The target is a tryptophan synthase beta chain-like PALP domain-containing protein from Bacteroidota.

Target sequence: MSSLNSKSLKKGIICSSASNHAQGVAYACNKLNVKGIIYMPITTPLQKIDQVNYFGKKSIEIILTGNTYDGAQQAAMAHSIESNIEFINPFDDLKVIEGPATVGM

Starting nanobody: QVQLVESGGGSVQAGGSLRLSCAASGSISSFAIMAWFRQAPGKGREGVAVINRGGSGMDAVKGRFTISQDNAKNTLYLQMNSLKPEDTAMYYCAALPPGQPYSWNSERSDKYYWGQGTQVTVSS

Predicted structure:
């Protein structure tokens, strides 16, 4: 039930991740020309942030907030609800992003 | 509203060192990012070093600059070593609040609080 359609992808996606999955999400957003907003804790190592920016190019925006992953996730979910932008689980995000873009276009 | 005041700039010969300081009127531990930017004549403003709340730091000049912070003194530092003439610029202290889009080497500097700058001049 978490599949995105092409209209939802036009609004972009929101996720929270400070792991290697953030790089995968960023890469997929860049490859598919989908806006990605990635929330991370304020203590996320800068080298990881820099790598995520490298893979996402202009397709992503990184927001640093929360002292922990849970705090960053809560901010991301609140943003998703407030703006009606789809919140994506990082481990499943590549398949969800690629599916609608591959089929619906 | 926070105020940032830089000091420690000056003239130095190539190969030399300088240490910049940035005094803040508010707690620097309340920001997600503290950073140093620079602007050479006729160029855009570029990030040169950044540090986060966890003390993770990096620089854009291949390790020649070291950023650090002292929360008790409410001060940000930039140790500049192996200075080159191309490092000549106005250096700015900057602070990014939590919840803002992160960028330290791009045009999106409108989300930072900025100091007035301190001039660094490196002669050959």
């Amino acid at each position: 039930m978490s599949s995105l359609n092409s209209k939802s992808l036009k609004k972009g996606i929101i996720c929270s991740s400070a792991s290697n999955h953030a790089q995968g999400v960023a890469y997929a957003c860049n490859k598919l020309n989908v806006k990605g907003i990635i929330y991370m804790p304020i203590t996320t190592p800068l080298q990881k942030i820099d790598q995520v920016n490298y893979f996402g190019k202009k397709s992503i925006e990184i927001i640093l907030t929360g002292n922990t992953y849970d705090g960053a996730q809560q901010a991301a979910m609140a943003h998703s609800i407030e703006s009606n932008i789809e919140f994506i689980n990082p481990f499943d995000d590549l398949k969800v992003i690629e599916g609608p873009a591959t089929v619906g276009m | 509203q926070v105020q940032l005041v830089e000091s420690g700039g000056g003239s130095v010969q190539a190969g030399g060192s300088l240490r910049l300081s940035c005094a803040a009127s508010g707690s620097i531990s309340s920001f997600a990012i503290m950073a140093w930017f620079r602007q050479a004549p006729g160029k855009g403003r570029e990030g040169v070093a950044v540090i986060n709340r966890g003390g993770s730091g990096m620089d854009a000049v291949k390790g020649r600059f070291t950023i650090s912070q002292d929360n008790a003194k409410n001060t940000l530092y930039l140790q500049m070593n192996s200075l080159k003439p191309e490092d000549t610029a106005m250096y700015y202290c900057a602070a990014l609040p939590p919840g803002q889009p992160y960028s330290w080497n791009s045009e999106r500097s409108d989300k930072y609080y900025w100091g007035q700058g301190t001039q660094v001049t490196v002669s050959s």

The structures and the binding outcomes below are all computed: they reflect predicted interface quality, and no experiment stands behind them.

## Trial 1: P98->K, P101->N, Y102->L

The starting design was the first template, and a set of substitutions was carried forward only if it was predicted to improve on the template of the moment. Binder residues are numbered sequentially along the chain. All three substitutions fell in CDR3. In the template, P98 made light contact with the target's I42, L64 and T65, and P101 packed against E61. Y102 lay against I49 and L64 and shared a backbone-to-backbone hydrogen bond with I62.

With P98->K, P101->N and Y102->L introduced, the predicted affinity of the binder for the target fell sharply. The modelled binder settled in a different pose. K98 had no lasting contact with the target, N101 packed on I63, and L102 touched only L64, pairing with its backbone instead of I62's. Leucine lacks tyrosine's broad ring, which may be part of the loss, but the three changes cannot be separated.

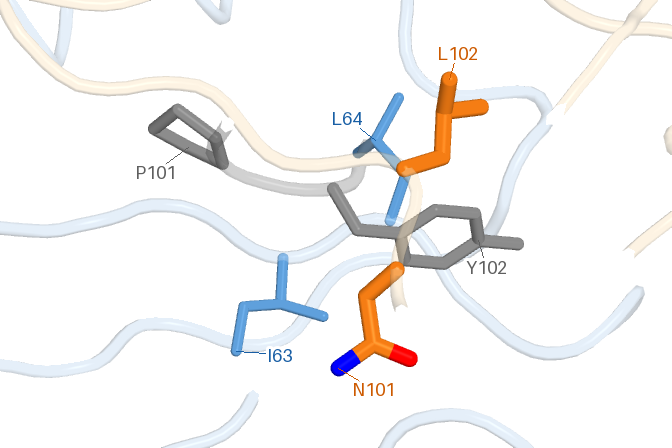
Close-up of Y102->L and P101->N near target residues I63 and L64, with the old side chains gray, the new ones orange and the target blue; the old binder is laid onto the new pose. In every panel, a dashed line is a polar contact in that particular model; some don't hold up in repeat predictions, and the text doesn't count them.

## Trial 2: M58->N, P98->Y, Q100->I

M58, in CDR2, packed on the target's L46 and D50. In CDR3, P98 lightly touched I42, L64 and T65, while Q100 brushed I62, I63 and L64.

Predicted outcome for M58->N, P98->Y and Q100->I: a large loss of affinity. The model could not place this variant with confidence, so its new contacts are unknown. Asparagine is shorter and more polar than methionine, a likely poor match for L46, though either CDR3 change could also be responsible.

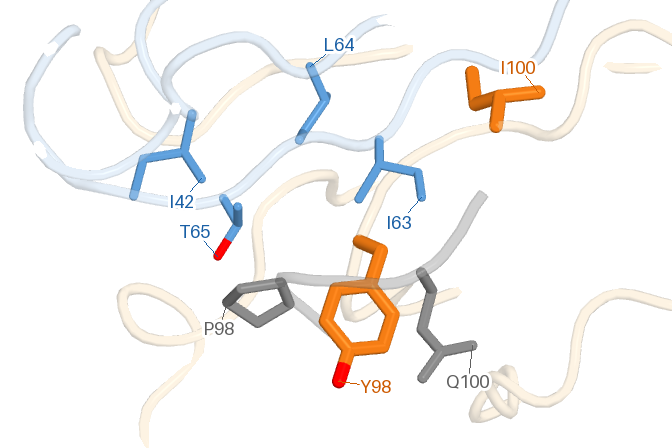
Close-up of P98->Y and Q100->I near target residues I42, I63, L64 and T65, with the variant laid onto the earlier design's pose.

## Trial 3: S56->E, G57->Y, G99->I

In CDR2, the S56 side chain hydrogen-bonded to the backbone of the target's L46, and neighbouring G57 made slight contact with L46 and Q47. In CDR3, G99 paired backbone to backbone with L64.

For this binder, S56->E, G57->Y and G99->I together are predicted to hinder binding badly. No reliable pose came out of the modelling. All three side chains are larger than those they replaced, and crowding is a plausible cause, but the trial does not show where.

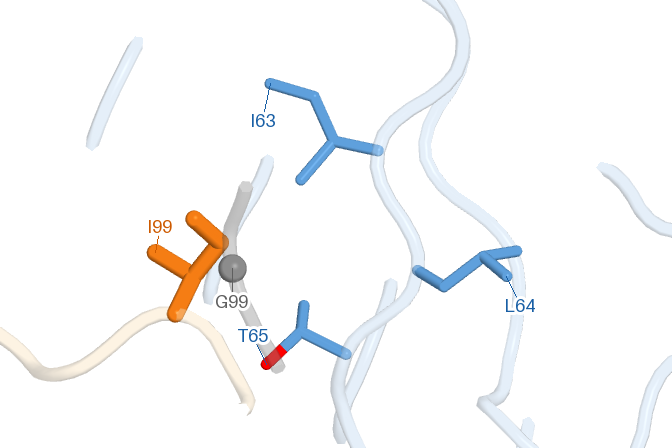
Close-up of G99->I near target residues I63, L64 and T65, with the variant laid onto the earlier design's pose.

## Trial 4: I33->W, M58->F, P101->L

This set touched all three loops. I33 in CDR1 packed on the target's L64, M58 in CDR2 on L46 and D50, and P101 in CDR3 on E61.

With I33->W, M58->F and P101->L introduced, the predicted affinity fell by a large margin. Again the variant had no trustworthy placement. Every replacement was hydrophobic, so greasy character alone was evidently not enough; the added bulk of the two aromatic rings may have been hard to fit.

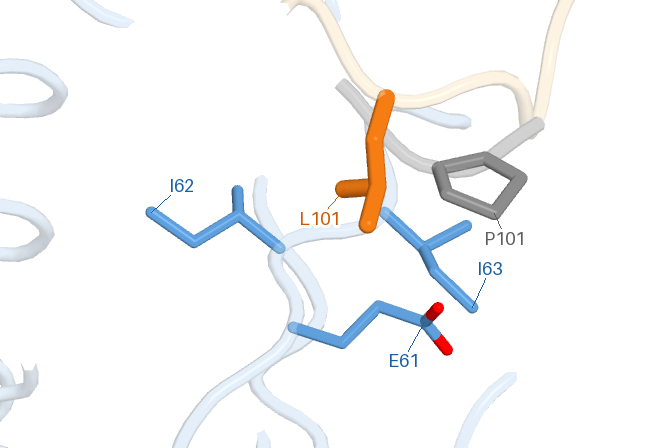
Close-up of P101->L near target residues E61, I62 and I63, with the variant laid onto the earlier design's pose.

## Trial 5: I51->F, N52->R, R53->G

These three neighbours sit in CDR2. I51 only grazed the target's L46. The N52 side chain hydrogen-bonded to the backbone of T44 and also packed on L46, and R53 packed on I42.

Predicted outcome for I51->F, N52->R and R53->G: a large loss of affinity. The interface could not be modelled with confidence. Replacing N52 put a long, charged side chain where a small polar one had been, a likely problem, but its share of the loss is not isolated here.

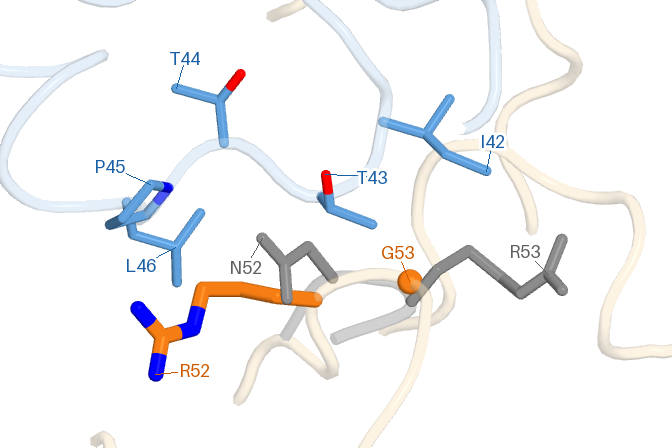
Close-up of N52->R and R53->G near target residues I42, T43, T44, P45 and L46.

## Trial 6: G99->L

This was a single substitution in CDR3, where G99 shared a backbone-to-backbone hydrogen bond with the target's L64.

For this binder, G99->L is predicted to hinder binding severely. The model gave no dependable pose, so the fate of the L64 pairing is unknown. Glycine has no side chain and leucine has a bulky one, so lack of room beside the target strand is the likely reason.

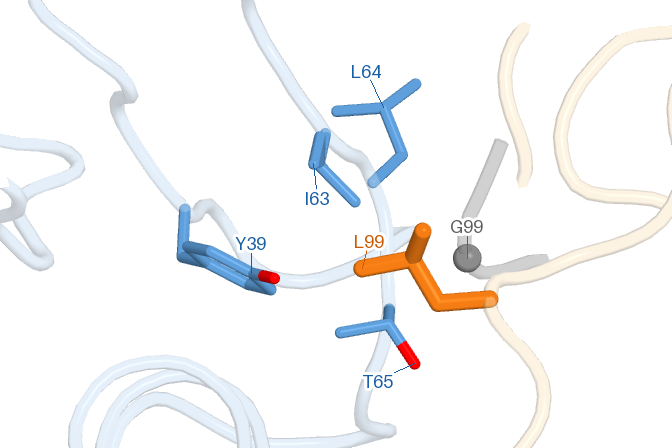
Close-up of G99->L near target residues Y39, I63, L64 and T65, with the variant laid onto the earlier design's pose.

## Trial 7: R53->P

R53, in CDR2, packed on the target's I42, laying a charged side chain against a greasy one.

With R53->P introduced, the predicted affinity of the binder for the target rose. P53 still packed on I42. Elsewhere, the N52 side chain gained a hydrogen bond to the backbone of I42, P98 now packed on T65, and A32 moved its contact from I42 to L64. Proline is compact and uncharged, which probably suits I42 better than arginine does. P53 was carried forward into the template.

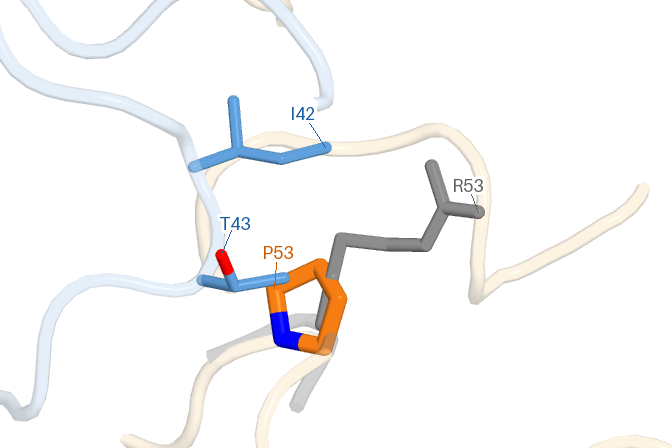
Close-up of R53->P near target residues I42 and T43.

## Trial 8: M58->L

In the new template, M58 in CDR2 packed on the target's L46 and Q47.

Predicted outcome for M58->L: no real change in affinity. L58 packed on the same two residues, and the only other shift was A32 trading L64 for I42. Both side chains are hydrophobic and similar in size, which likely explains the even result. The template kept M58.

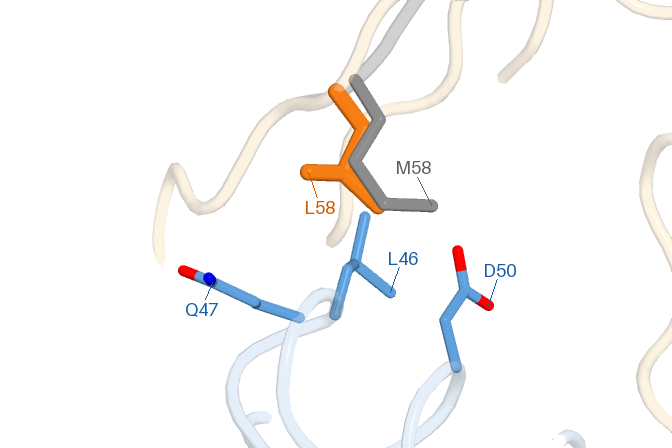
Close-up of M58->L near target residues L46, Q47 and D50.

## Trial 9: Y102->R

Y102, in CDR3, now packed on four target residues, L46, I49, I62 and L64, and kept its backbone pairing with I62.

For this binder, Y102->R is predicted to hinder binding severely. The variant could not be positioned reliably. Arginine puts a positive charge among four hydrophobic residues and gives up the aromatic ring, a probable mismatch.

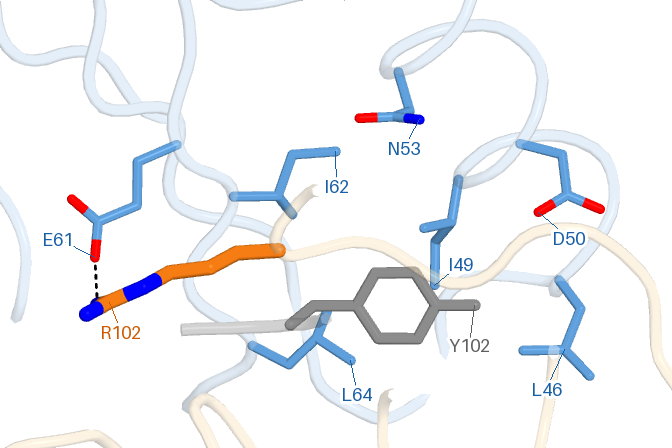
Close-up of Y102->R near target residues L46, I49, D50, N53, E61, I62 and L64.

## Trial 10: G54->P, P98->L, G99->P

G54, in CDR2, had slight contact with the target's T43. In CDR3, P98 packed on T65 and G99 held its backbone pairing with L64.

With G54->P, P98->L and G99->P introduced, the predicted affinity fell steeply. No confident placement emerged. Proline has no backbone N-H and is stiffer than glycine, so P99 may have disturbed the pairing with L64, but the other two changes could have contributed.

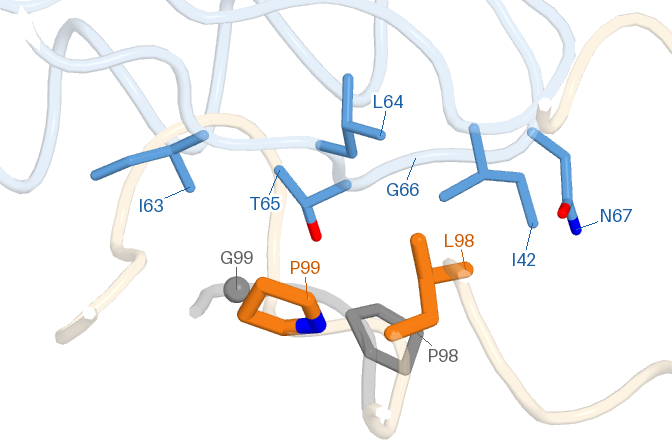
Close-up of G99->P and P98->L near target residues I42, I63, L64, T65, G66 and N67, with the variant laid onto the earlier design's pose.

## Trial 11: Y102->A

This trial returned to Y102, with its packing on the target's L46, I49, I62 and L64 and its backbone bond with I62.

Predicted outcome for Y102->A: a loss of affinity, plain but not among the largest. A102 kept the backbone bond and still packed on I62 and L64, but no longer reached L46 or I49. New contacts appeared elsewhere: A32 on I42, P101 on I63, and a hydrogen bond from S56 to Q47. They did not make up the difference, which probably reflects the missing aromatic ring.

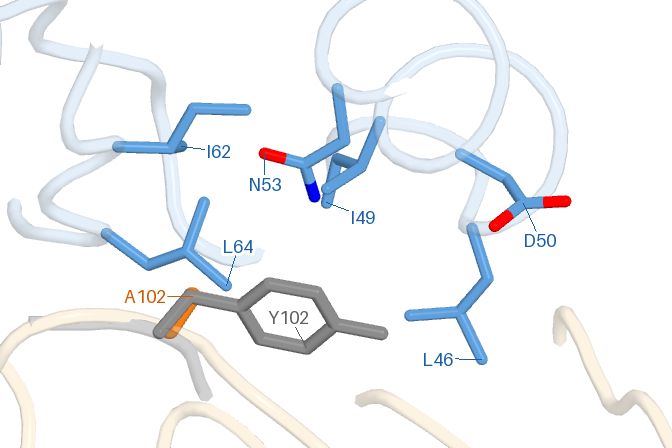
Close-up of Y102->A near target residues L46, I49, D50, N53, I62 and L64.

## Trial 12: N52->H

In the template, the N52 side chain in CDR2 hydrogen-bonded to the backbone of the target's I42 and T44 and packed on L46.

For this binder, N52->H is predicted to hinder binding severely. H52 packed on T43 and L46 but made neither backbone hydrogen bond. P53 also lost its contact with I42, and S56 its bond to the L46 backbone. Histidine is polar too, but larger and differently shaped, and it seems unable to stand in for asparagine here.

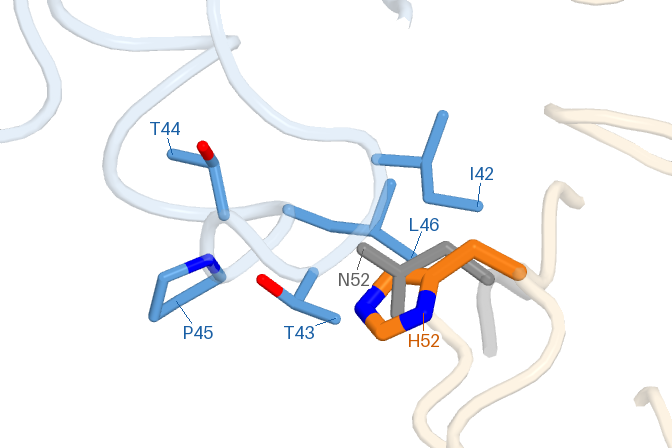
Close-up of N52->H near target residues I42, T43, T44, P45 and L46.

## Trial 13: S56->K

S56, in CDR2, used its side chain to hydrogen-bond to the backbone of the target's L46.

With S56->K introduced, the predicted affinity held steady. K56 made only glancing contact with L46, the hydrogen bond was gone, and A32 no longer packed on L64. Since these losses carried no predicted penalty, the serine's bond probably contributes little. S56 stayed in the template.

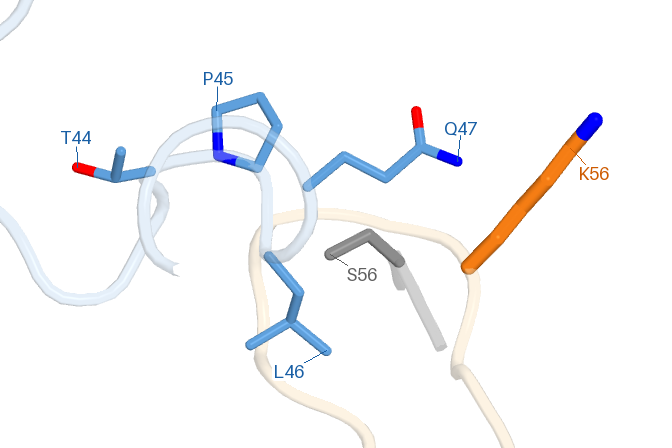
Close-up of S56->K near target residues T44, P45, L46 and Q47.

## Trial 14: G99->D

G99, in CDR3, paired backbone to backbone with the target's L64.

Predicted outcome for G99->D: a plain loss of affinity. D99 kept the pairing with L64, added a hydrogen bond to T65 and packed on it, while A32 gained contact with I42. The contacts therefore do not explain the result. A cost for placing a negative charge at this close approach is possible, but no more than a guess.

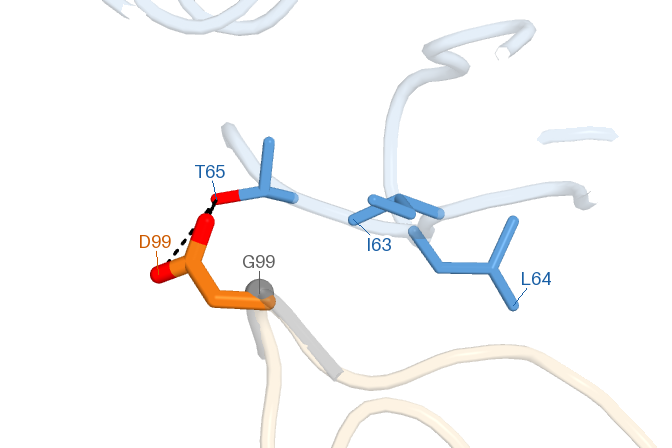
Close-up of G99->D near target residues I63, L64 and T65.

## Trial 15: A32->D

A32, in CDR1, packed on the target's L64.

For this binder, A32->D is predicted to hinder binding severely. The modelled pose shifted. D32 packed on I42, Y102 took over the backbone pairing with L64 that G99 had held, S103 hydrogen-bonded to E61, and W104 packed on L46. P98 lost T65, and P101 lost E61. A charged side chain is a poor partner for I42 and L64, which may be why the binder moved.

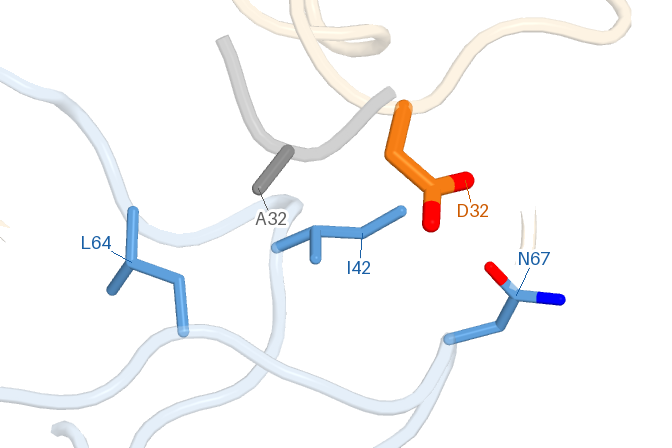
Close-up of A32->D near target residues I42, L64 and N67.

## Trial 16: I33->W, G57->Y, P98->L

In the template, I33 in CDR1 lightly touched the target's L46 and L64, G57 in CDR2 brushed L46 and Q47, and P98 in CDR3 packed on T65.

With I33->W, G57->Y and P98->L introduced, the predicted affinity fell by a wide margin. W33 held no lasting contact. Y57 formed a hydrogen bond to Q47 through its own backbone, L98 packed on I42 instead of T65, and S56 gained packing on P45 and a hydrogen bond to Q47. The large W33 may simply not fit, but the trial cannot assign the loss to one position.

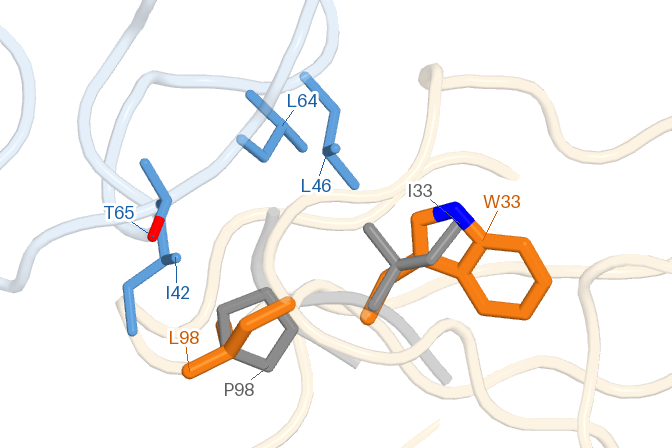
Close-up of P98->L and I33->W near target residues I42, L46, L64 and T65.

## Trial 17: G54->A, G57->E, R108->G

G54 and G57, both in CDR2, made slight contacts, G54 with the target's T43 and G57 with L46 and Q47. R108, in CDR3, had no steady contact with the target.

Predicted outcome for G54->A, G57->E and R108->G: a gain of affinity. A54 now packed on T43, E57 hydrogen-bonded to Q47 through its backbone, and A32 packed on I42 as well as L64. G108 remained clear of the target. The small methyl group of A54 probably adds a little useful contact, though the gain belongs to the set and cannot be divided. All three substitutions joined P53 in the template.

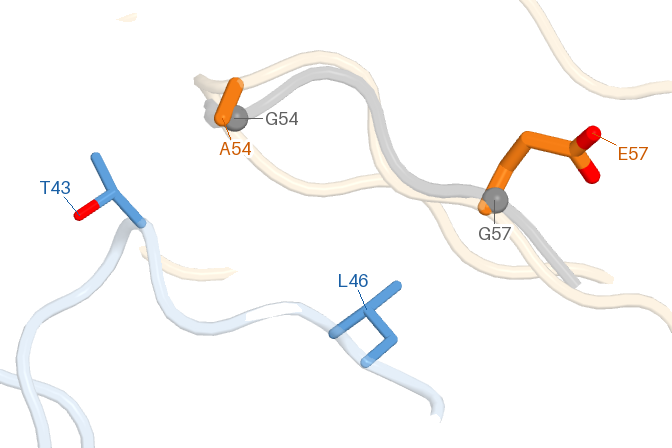
Close-up of G57->E and G54->A near target residues T43 and L46.

## Trial 18: A32->M, S56->F, P101->H

In the updated template, A32 in CDR1 packed on the target's I42 and L64, the S56 side chain in CDR2 hydrogen-bonded to the backbone of L46, and P101 in CDR3 packed on E61.

For this binder, A32->M, S56->F and P101->H together are predicted to hinder binding severely. The model found no pose it could support. All three side chains grew, so crowding is a reasonable suspicion, with no way to tell which mattered most.

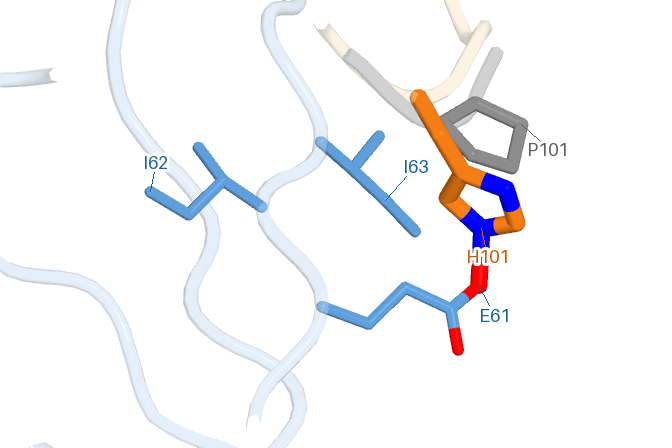
Close-up of P101->H near target residues E61, I62 and I63.

## The final design

The best design was the one from trial 17, carrying R53->P, G54->A, G57->E and R108->G. It is predicted to bind far better than the starting nanobody, through a confidently modelled interface.

Final sequence: QVQLVESGGGSVQAGGSLRLSCAASGSISSFAIMAWFRQAPGKGREGVAVINPAGSEMDAVKGRFTISQDNAKNTLYLQMNSLKPEDTAMYYCAALPPGQPYSWNSEGSDKYYWGQGTQVTVSS

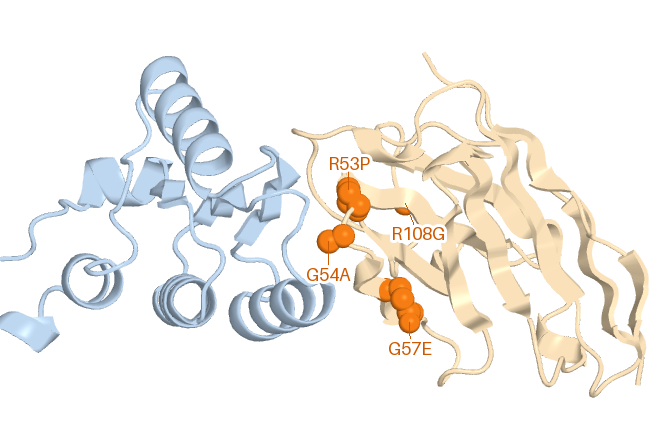
The whole final complex, with the target pale blue, the binder pale orange, and the side chains that differ from the start shown as orange spheres.

## What this target wants from a binder

The predictions favor a broad aromatic side chain at position 102, set among the target's L46, I49, I62 and L64. Alanine and arginine each lost there on their own, and leucine lost as part of a set. Position 99 favors glycine, next to the target strand at L64. Leucine and aspartate both lost alone, the latter despite keeping the backbone pairing, and isoleucine and proline lost in company.

In CDR2, N52 looks hard to replace, since its side chain bonds to the target's backbone around T44 while packing on L46. Histidine failed alone, and arginine failed within a set. Position 53 favors compact, uncharged proline against I42 over arginine. Position 58 needs a hydrophobic side chain of moderate size on L46: methionine and leucine were predicted equal, while asparagine and phenylalanine appeared only in losing sets. Position 56 is more forgiving, as lysine cost nothing, though glutamate and phenylalanine sat in sets that lost.

In CDR1, position 32 should stay small and uncharged near I42 and L64. Aspartate lost alone, and methionine lost in a set. Tryptophan at position 33 was in two losing sets, which is a warning rather than proof.

Alanine at 54, glutamate at 57 and glycine at 108 are favored as a group, with their separate shares unknown. Every replacement tried at P98 and P101 lost, but always alongside other changes, so keeping both prolines is the cautious choice. Above all, the predictions advise against putting charge into the hydrophobic patch around I42, L46, I49 and L64, or bulk where the binder's backbone runs close to the target strand.